Biochemist: The target is a bacterial DUF4160 domain-containing protein: MKRTGAFFDHAATRTMPKLSEFYGIQIFIYGREHGIPHFHAKYQGSEIVIAIGTLAVLEGSIAGRAFGLVMEWAALHNAELSAAWAALQSGNVPARIEPLK

The starting binder is a 126-residue nanobody: QVQLVESGGALVQPGGSLRLSCAASGFTFNTLMARWYRQAPGKEREWVAAILLRSGVTTYEDSVKGRFTISRDDARNTVYLQMNSLKPEDTAVYYCAAMDFKLDPDSGHVRVYDHWGQGTQVTVSS

Modelled complex:
Amino acid sequence: MKRTGAFFDHAATRTMPKLSEFYGIQIFIYGREHGIPHFHAKYQGSEIVIAIGTLAVLEGSIAGRAFGLVMEWAALHNAELSAAWAALQSGNVPARIEPLK
Amino acid sequence: QVQLVESGGALVQPGGSLRLSCAASGFTFNTLMARWYRQAPGKEREWVAAILLRSGVTTYEDSVKGRFTISRDDARNTVYLQMNSLKPEDTAVYYCAAMDFKLDPDSGHVRVYDHWGQGTQVTVSS
């Protein structure tokens, strides 16, 4: 079966798998992002985008208590976050990551 | 307001070691992490290492893992970068940065900002 039509592949093939969840915070990554490796944290309707490795805040904000928990979690699991990013860039399903205890 | 002063940059031979210091005037409870960056001539500034000041957890750029160690001395408000097995490609100006935040009084959301030092020169050459 041939694909036809005027689809914009970027929008139709974007994935955002959830990597972890803890204390009402959801962690996920985009599958098709250019630029530096990053992840998203969502909490109570707000969202923040954080670079993997540097843990720089790239965009958005969340409540201060949730932010602290996200930063601690991301530092502890930084290698796993890097691996998840690489998996998505290669078209593979990333592994789930242990939640913050 | 946080002010950062780097020191310890020097000329060293390949294979040598050097310890950089980043003295802070007033890390606060709102200072989350300290980082080292470096900028070689004609190149973009690149991240080297980070330490979360509360927990002590560290992260490193791949090319320095096993050779560089970031650490802190809370009593002196100082962050260090111990650099071992230095190579010519480690030649750069090294910058200390601190990630600080404030809480928005209405929403309780975080606003993040970085403070930068002026840099210290490291040259690795025979």

How does it sit on the target?

Structural biologist: None of these binders has been made or assayed, so structures and binding effects alike are predictions. Numbering is sequential along each chain, with no antibody scheme. The nanobody's CDR3 forms backbone hydrogen bonds with target Ile62 and Gly64 and rests against target Phe67 and Met71. CDR2 lies farther along that helix, at target Glu72, Ala75 and Leu76. CDR1 also touches Phe67 and, with framework Trp47, meets the target loop from Gly53 to Leu55. Each step alters the parent sequence, meaning the best nanobody so far.

Biochemist: Does the methionine 99 to valine variant show enhanced affinity over the parent sequence?

Structural biologist: No, predicted affinity is greatly diminished. Met99 in CDR3 lies against target Met71, and with valine there is no reliable binding pose. The short, branched side chain probably cannot reach as far.

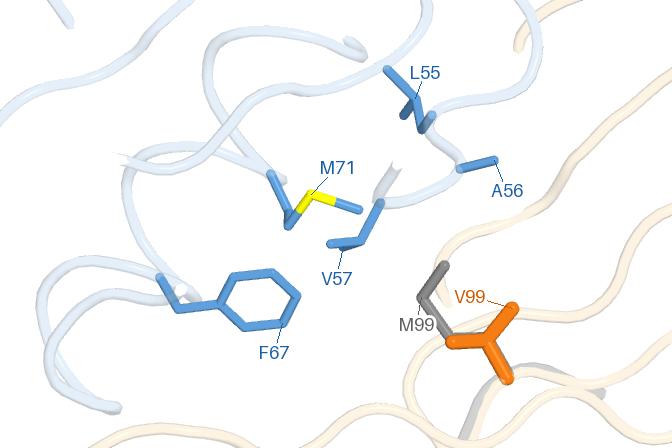
Methionine 99 to valine, with the old side chain gray, the new one orange, and target residues, including Phe67 and Met71, blue. Only one of the repeated predictions is pictured each time, with dashes for its possible hydrogen bonds; the discussion ignores those that don't recur across predictions.

Biochemist: True or false: methionine 33 to glutamine, with methionine 99 to glutamate, strengthens binding.

Structural biologist: False; predicted binding gets much weaker. Met33 in CDR1 contacts target Leu55, Met99 contacts target Met71, and the variant cannot be placed with confidence. Polar groups likely suit this greasy patch poorly, though neither substitution is isolated.

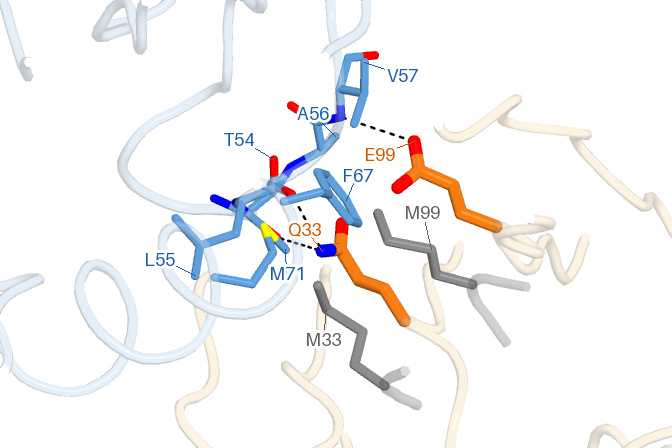
Methionine 33 to glutamine and methionine 99 to glutamate, near target Leu55 and Met71.

Biochemist: Rate arginine 35 to valine: helps, hurts, or neutral?

Structural biologist: It hurts badly in the prediction. Arg35 in CDR1 hydrogen-bonds to the backbone of target Thr54. A valine side chain cannot do that, which may explain why no convincing complex emerges.

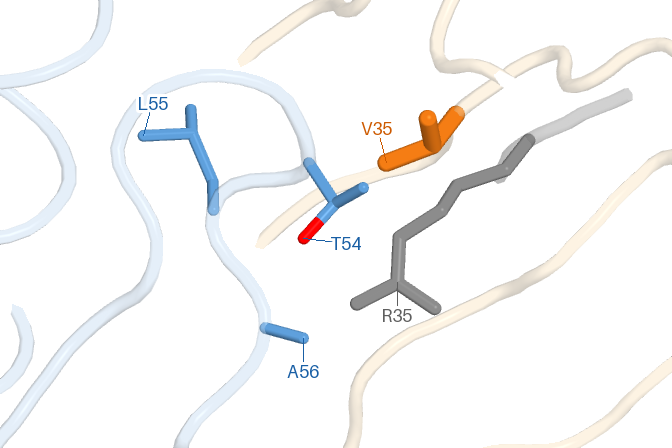
Arginine 35 to valine, beside target Thr54, Leu55 and Ala56.

Biochemist: Does leucine 52 to tryptophan, with serine 55 to threonine, strengthen or weaken the complex?

Structural biologist: It greatly weakens the modelled complex, leaving the pose uncertain. In the parent's CDR2, Leu52 rests on target Glu72 and Ala75, while Ser55 hydrogen-bonds to that glutamate. Added bulk may crowd the helix, but either substitution could be responsible.

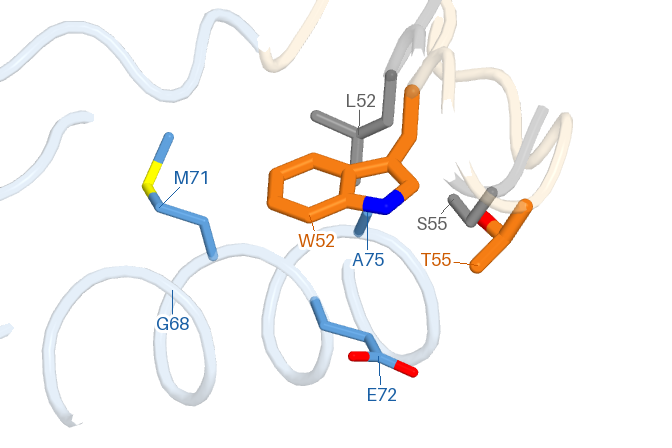
Leucine 52 to tryptophan and serine 55 to threonine, near target Met71, Glu72 and Ala75.

Biochemist: Does serine 55 to aspartate enhance affinity?

Structural biologist: No, computed affinity falls sharply, and no dependable pose remains. The hydroxyl that bonds to target Glu72 gives way to a negative charge, which probably repels the glutamate.

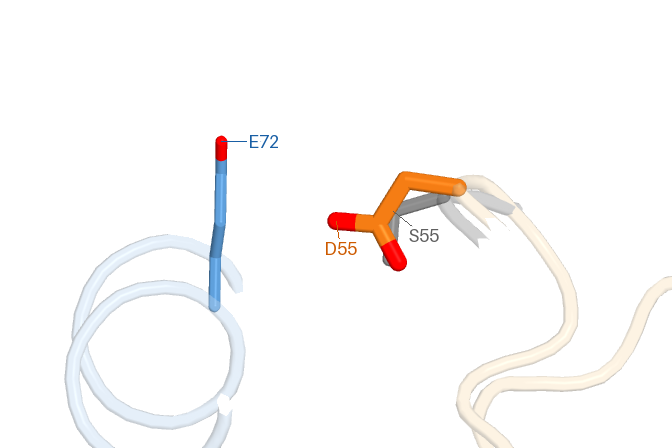
Serine 55 to aspartate, beside target Glu72.

Biochemist: True or false: threonine 59 to glutamate, with valine 110 to alanine, strengthens binding.

Structural biologist: False; binding is expected to be far weaker, with no settled pose. Thr59 in CDR2 only grazes target Gly53, Ala75 and Asn78. Val110 in CDR3 pairs its backbone with target Ile62 and leans on target Phe67. Alanine would offer less packing, but the new charge could also matter.

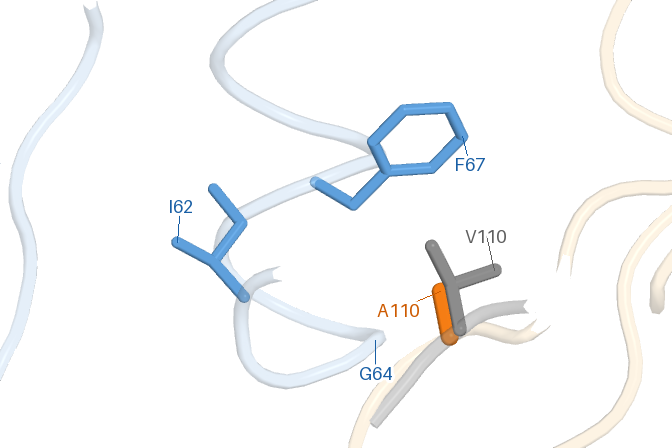
Valine 110 to alanine, near target Ile62, Gly64 and Phe67.

Biochemist: How does arginine 54 to tyrosine rate: helpful, harmful, or neutral?

Structural biologist: Harmful, by prediction, and the pose becomes doubtful. Arg54 in CDR2 has no consistent target partner, so the contacts do not explain this.

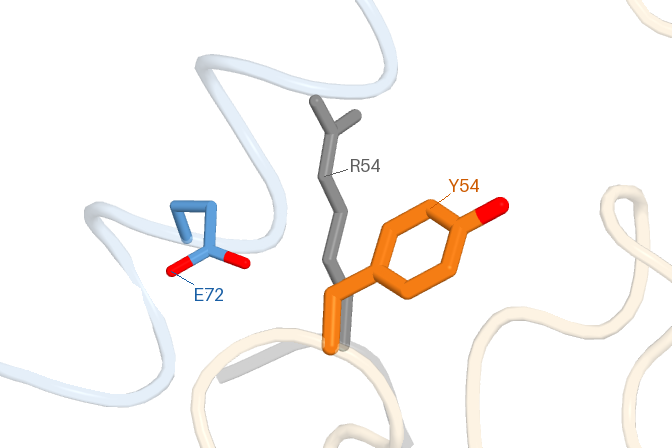
Arginine 54 to tyrosine, with target Glu72.

Biochemist: Does glycine 108 to isoleucine strengthen or weaken the complex?

Structural biologist: It is predicted to weaken it severely. Gly108 in CDR3 bonds backbone to backbone with target Gly64, and the variant has no trustworthy placement. The loop may need glycine's flexibility or small size.

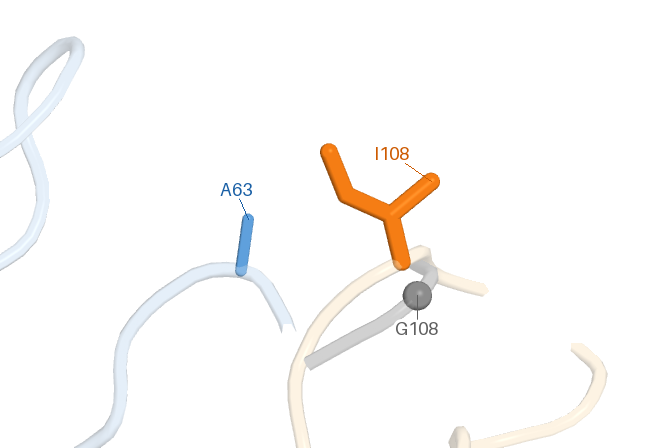
Glycine 108 to isoleucine, beside target Ala63.

Biochemist: Does the histidine 109 to tyrosine variant show enhanced affinity?

Structural biologist: No, predicted affinity is diminished. His109 in CDR3 hydrogen-bonds to target Ser46 and Ser61 and lies along target Ser61, Ile62 and Ala63. With tyrosine the pose is unresolved, perhaps because the larger ring fits poorly.

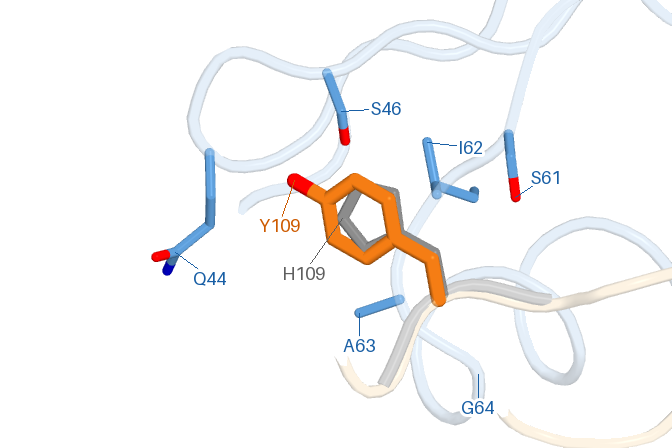
Histidine 109 to tyrosine, near target Ser46, Ser61, Ile62 and Ala63.

Biochemist: True or false: phenylalanine 29 to proline strengthens binding.

Structural biologist: True, predicted binding improves, and Pro29 enters the parent sequence, unchanged until now. Neither residue at this CDR1 position steadily touches the target. Proline might restrain the loop, but the contacts offer no explanation.

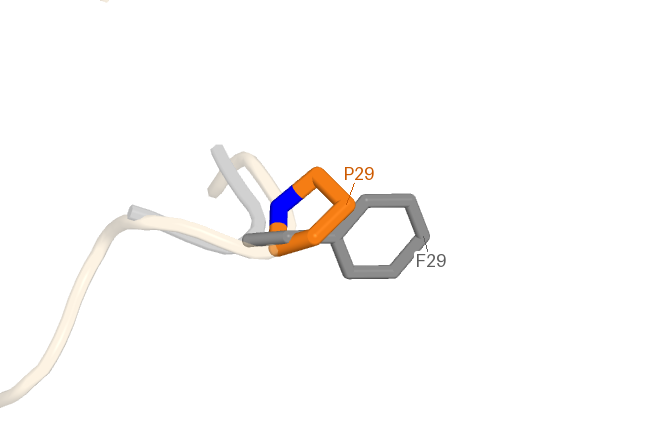
Phenylalanine 29 to proline, with no target residue close enough to draw.

Biochemist: Rate threonine 58 to alanine: helps, hurts, or neutral?

Structural biologist: It helps in the prediction, so Ala58 is carried forward too. Thr58 in CDR2 just brushes target Ala75, and alanine makes no lasting contact, so the benefit may be indirect.

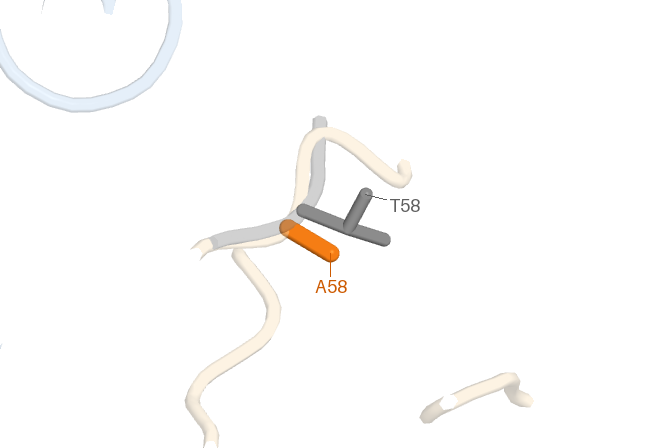
Threonine 58 to alanine, with no target residue within drawing range.

Biochemist: Does histidine 109 to glutamine strengthen or weaken the complex?

Structural biologist: It weakens the modelled complex. In this parent, His109 hydrogen-bonds to target Ser61. Glutamine bonds to target Ser46 instead and stays against target Ser61 and Ile62, but loses Ala63. Binder Val110 gains a backbone hydrogen bond to Ser61, apparently without compensating. Taken with the tyrosine step, this suggests histidine's particular shape matters.

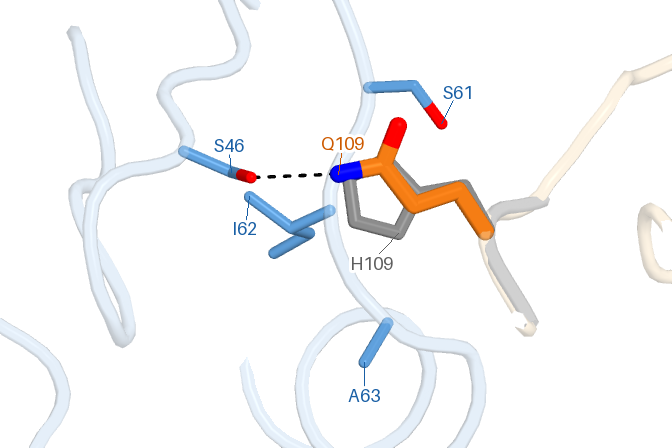
Histidine 109 to glutamine, near target Ser46, Ser61, Ile62 and Ala63.

Biochemist: Does methionine 33 to phenylalanine enhance affinity over the parent sequence?

Structural biologist: No, expected affinity is greatly diminished. The ring keeps target Leu55 and adds target Met71, while binder Arg35 and Met99 pick up target Ala56. However, binder Leu52 and Ser55 lose target Glu72, and binder Val57 loses target Leu76. The rigid ring may tilt CDR2 off the helix.

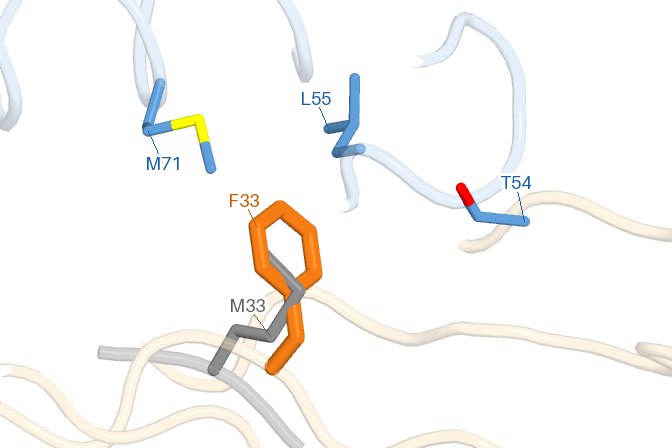
Methionine 33 to phenylalanine, near target Thr54, Leu55 and Met71.

Biochemist: True or false: serine 55 to histidine, with glycine 108 to tyrosine, strengthens binding.

Structural biologist: False; computed binding gets much weaker. Yet His55 keeps the hydrogen bond to target Glu72 and adds packing there, and Tyr108 keeps the backbone bond to target Gly64. These contacts neither explain the loss nor single out a substitution.

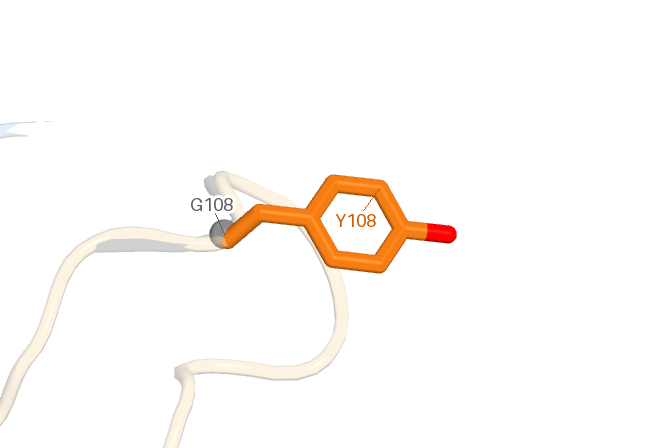
Glycine 108 to tyrosine, with no target residue near enough to show.

Biochemist: Does valine 110 to leucine help, hurt, or make no difference?

Structural biologist: It hurts predicted binding greatly. The parent's Val110 fits against target Gly64 and Phe67 while its backbone bonds to target Ile62. Leucine yields no credible pose; its extra length may push the backbones apart.

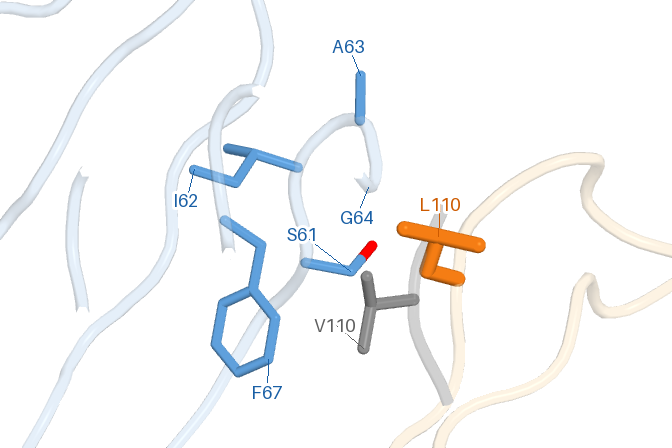
Valine 110 to leucine, near target Ile62, Gly64 and Phe67.

Biochemist: Does the binder's valine 57 to threonine strengthen or weaken the complex?

Structural biologist: It does neither in the prediction, so valine stays. Both side chains at this CDR2 position rest on target Ala75 and Leu76, probably because their shapes are so similar.

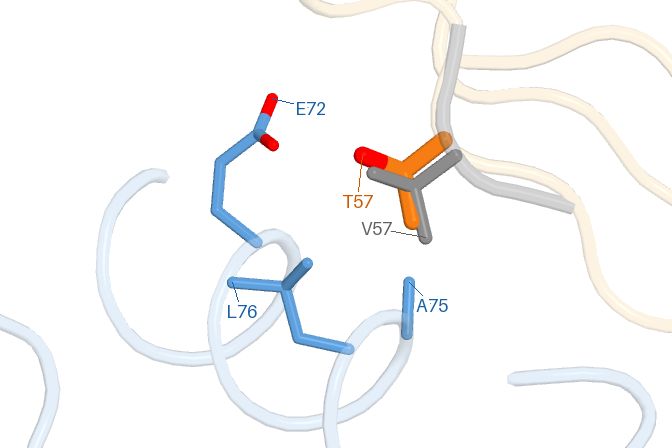
Binder valine 57 to threonine, near target Glu72, Ala75 and Leu76.

Biochemist: Does leucine 32 to isoleucine, with phenylalanine 101 to tyrosine, enhance affinity?

Structural biologist: Yes, predicted affinity is enhanced, and both join the parent sequence. Ile32 in CDR1 retains leucine's contacts with target Phe67 and Met71. Tyr101 in CDR3 settles against Phe67, whereas Phe101 has no steady partner. Binder Met33 and Leu52 also gain target Met71. Fuller coverage of this hydrophobic patch plausibly helps, though the credit belongs to the pair.

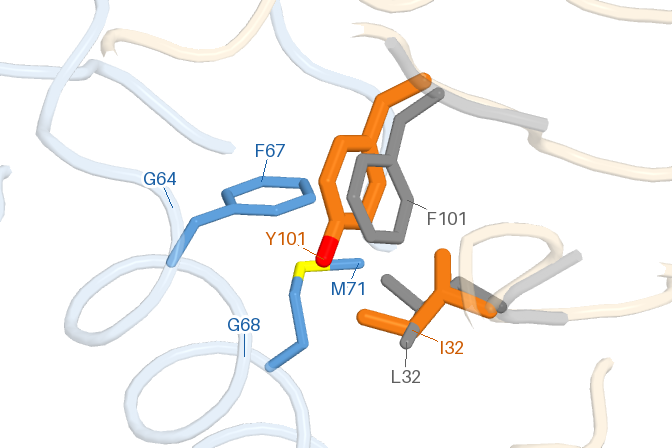
Leucine 32 to isoleucine and phenylalanine 101 to tyrosine, near target Phe67 and Met71.

Biochemist: True or false: threonine 59 to arginine strengthens binding.

Structural biologist: False; modelled binding gets far weaker. In the current parent, Thr59 hydrogen-bonds to the backbone of target Gly53 and touches target Ala75 and Asn78. Arginine keeps that packing but bonds to Asn78 instead. Losing the short link to the target loop may be the cost.

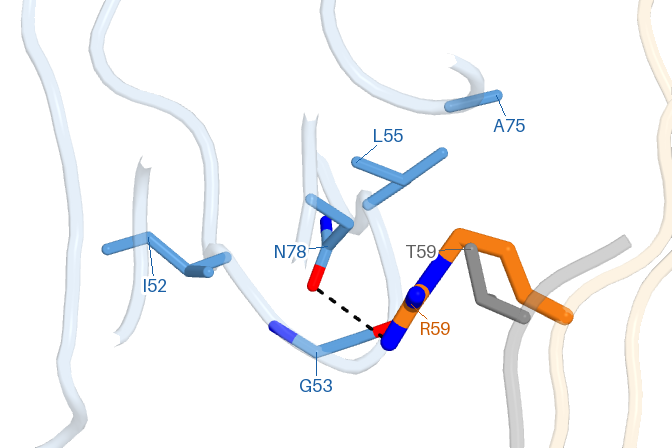
Threonine 59 to arginine, near target Gly53, Ala75 and Asn78.

Biochemist: Rate leucine 103 to glutamate: helps, hurts, or neutral?

Structural biologist: Neutral, as computed, so leucine stays. Leu103 in CDR3 skims target Gly64. Glutamate sits more firmly there, but binder His109 loses target Ala63, and the effects may cancel.

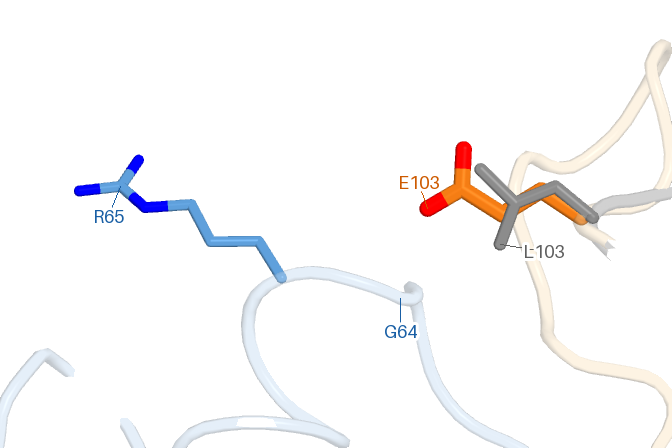
Leucine 103 to glutamate, near target Gly64 and Arg65.

Biochemist: Which design comes out best overall?

Structural biologist: It combines phenylalanine 29 to proline, leucine 32 to isoleucine, threonine 58 to alanine and phenylalanine 101 to tyrosine: QVQLVESGGALVQPGGSLRLSCAASGFTPNTIMARWYRQAPGKEREWVAAILLRSGVATYEDSVKGRFTISRDDARNTVYLQMNSLKPEDTAVYYCAAMDYKLDPDSGHVRVYDHWGQGTQVTVSS

It is predicted to bind far better than the start, with a confidently modelled interface.

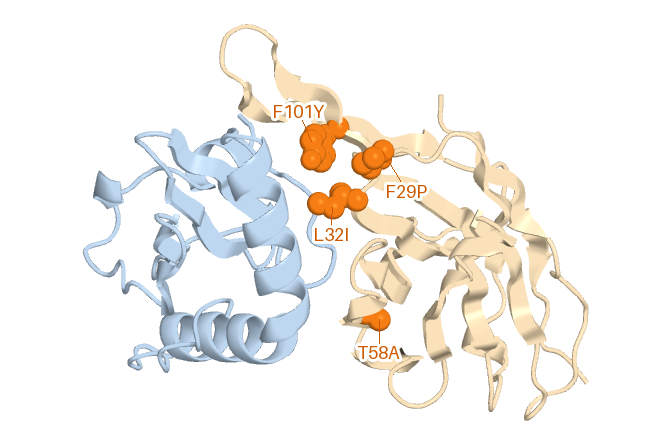
The whole final complex, with the target pale blue, the binder pale orange, and side chains that differ from the start as orange spheres.

Biochemist: What does this target want from a binder?

Structural biologist: The predictions favor hydrophobic cover over target Leu55, Phe67 and Met71, from flexible methionines at binder positions 33 and 99 and the pairing of Ile32 with Tyr101. Along target Ser61 to Gly64, they favor glycine at binder position 108, histidine at 109 and compact valine at 110. Binder Arg35 and Thr59 supply hydrogen bonds to the target loop's backbone, and small, neutral Ser55 supplies one to target Glu72. Binder Leu52 lies on the helix beside position 57, which accepts valine or threonine. Outside the direct contacts, binder Pro29 and Ala58 are preferred.

They disfavor a negative charge facing target Glu72, shortening binder residue 35 or 99 to valine, and extra bulk at binder positions 33, 59, 108 and 110. Even a side chain that adds contacts can lower predicted affinity when others are lost across the interface.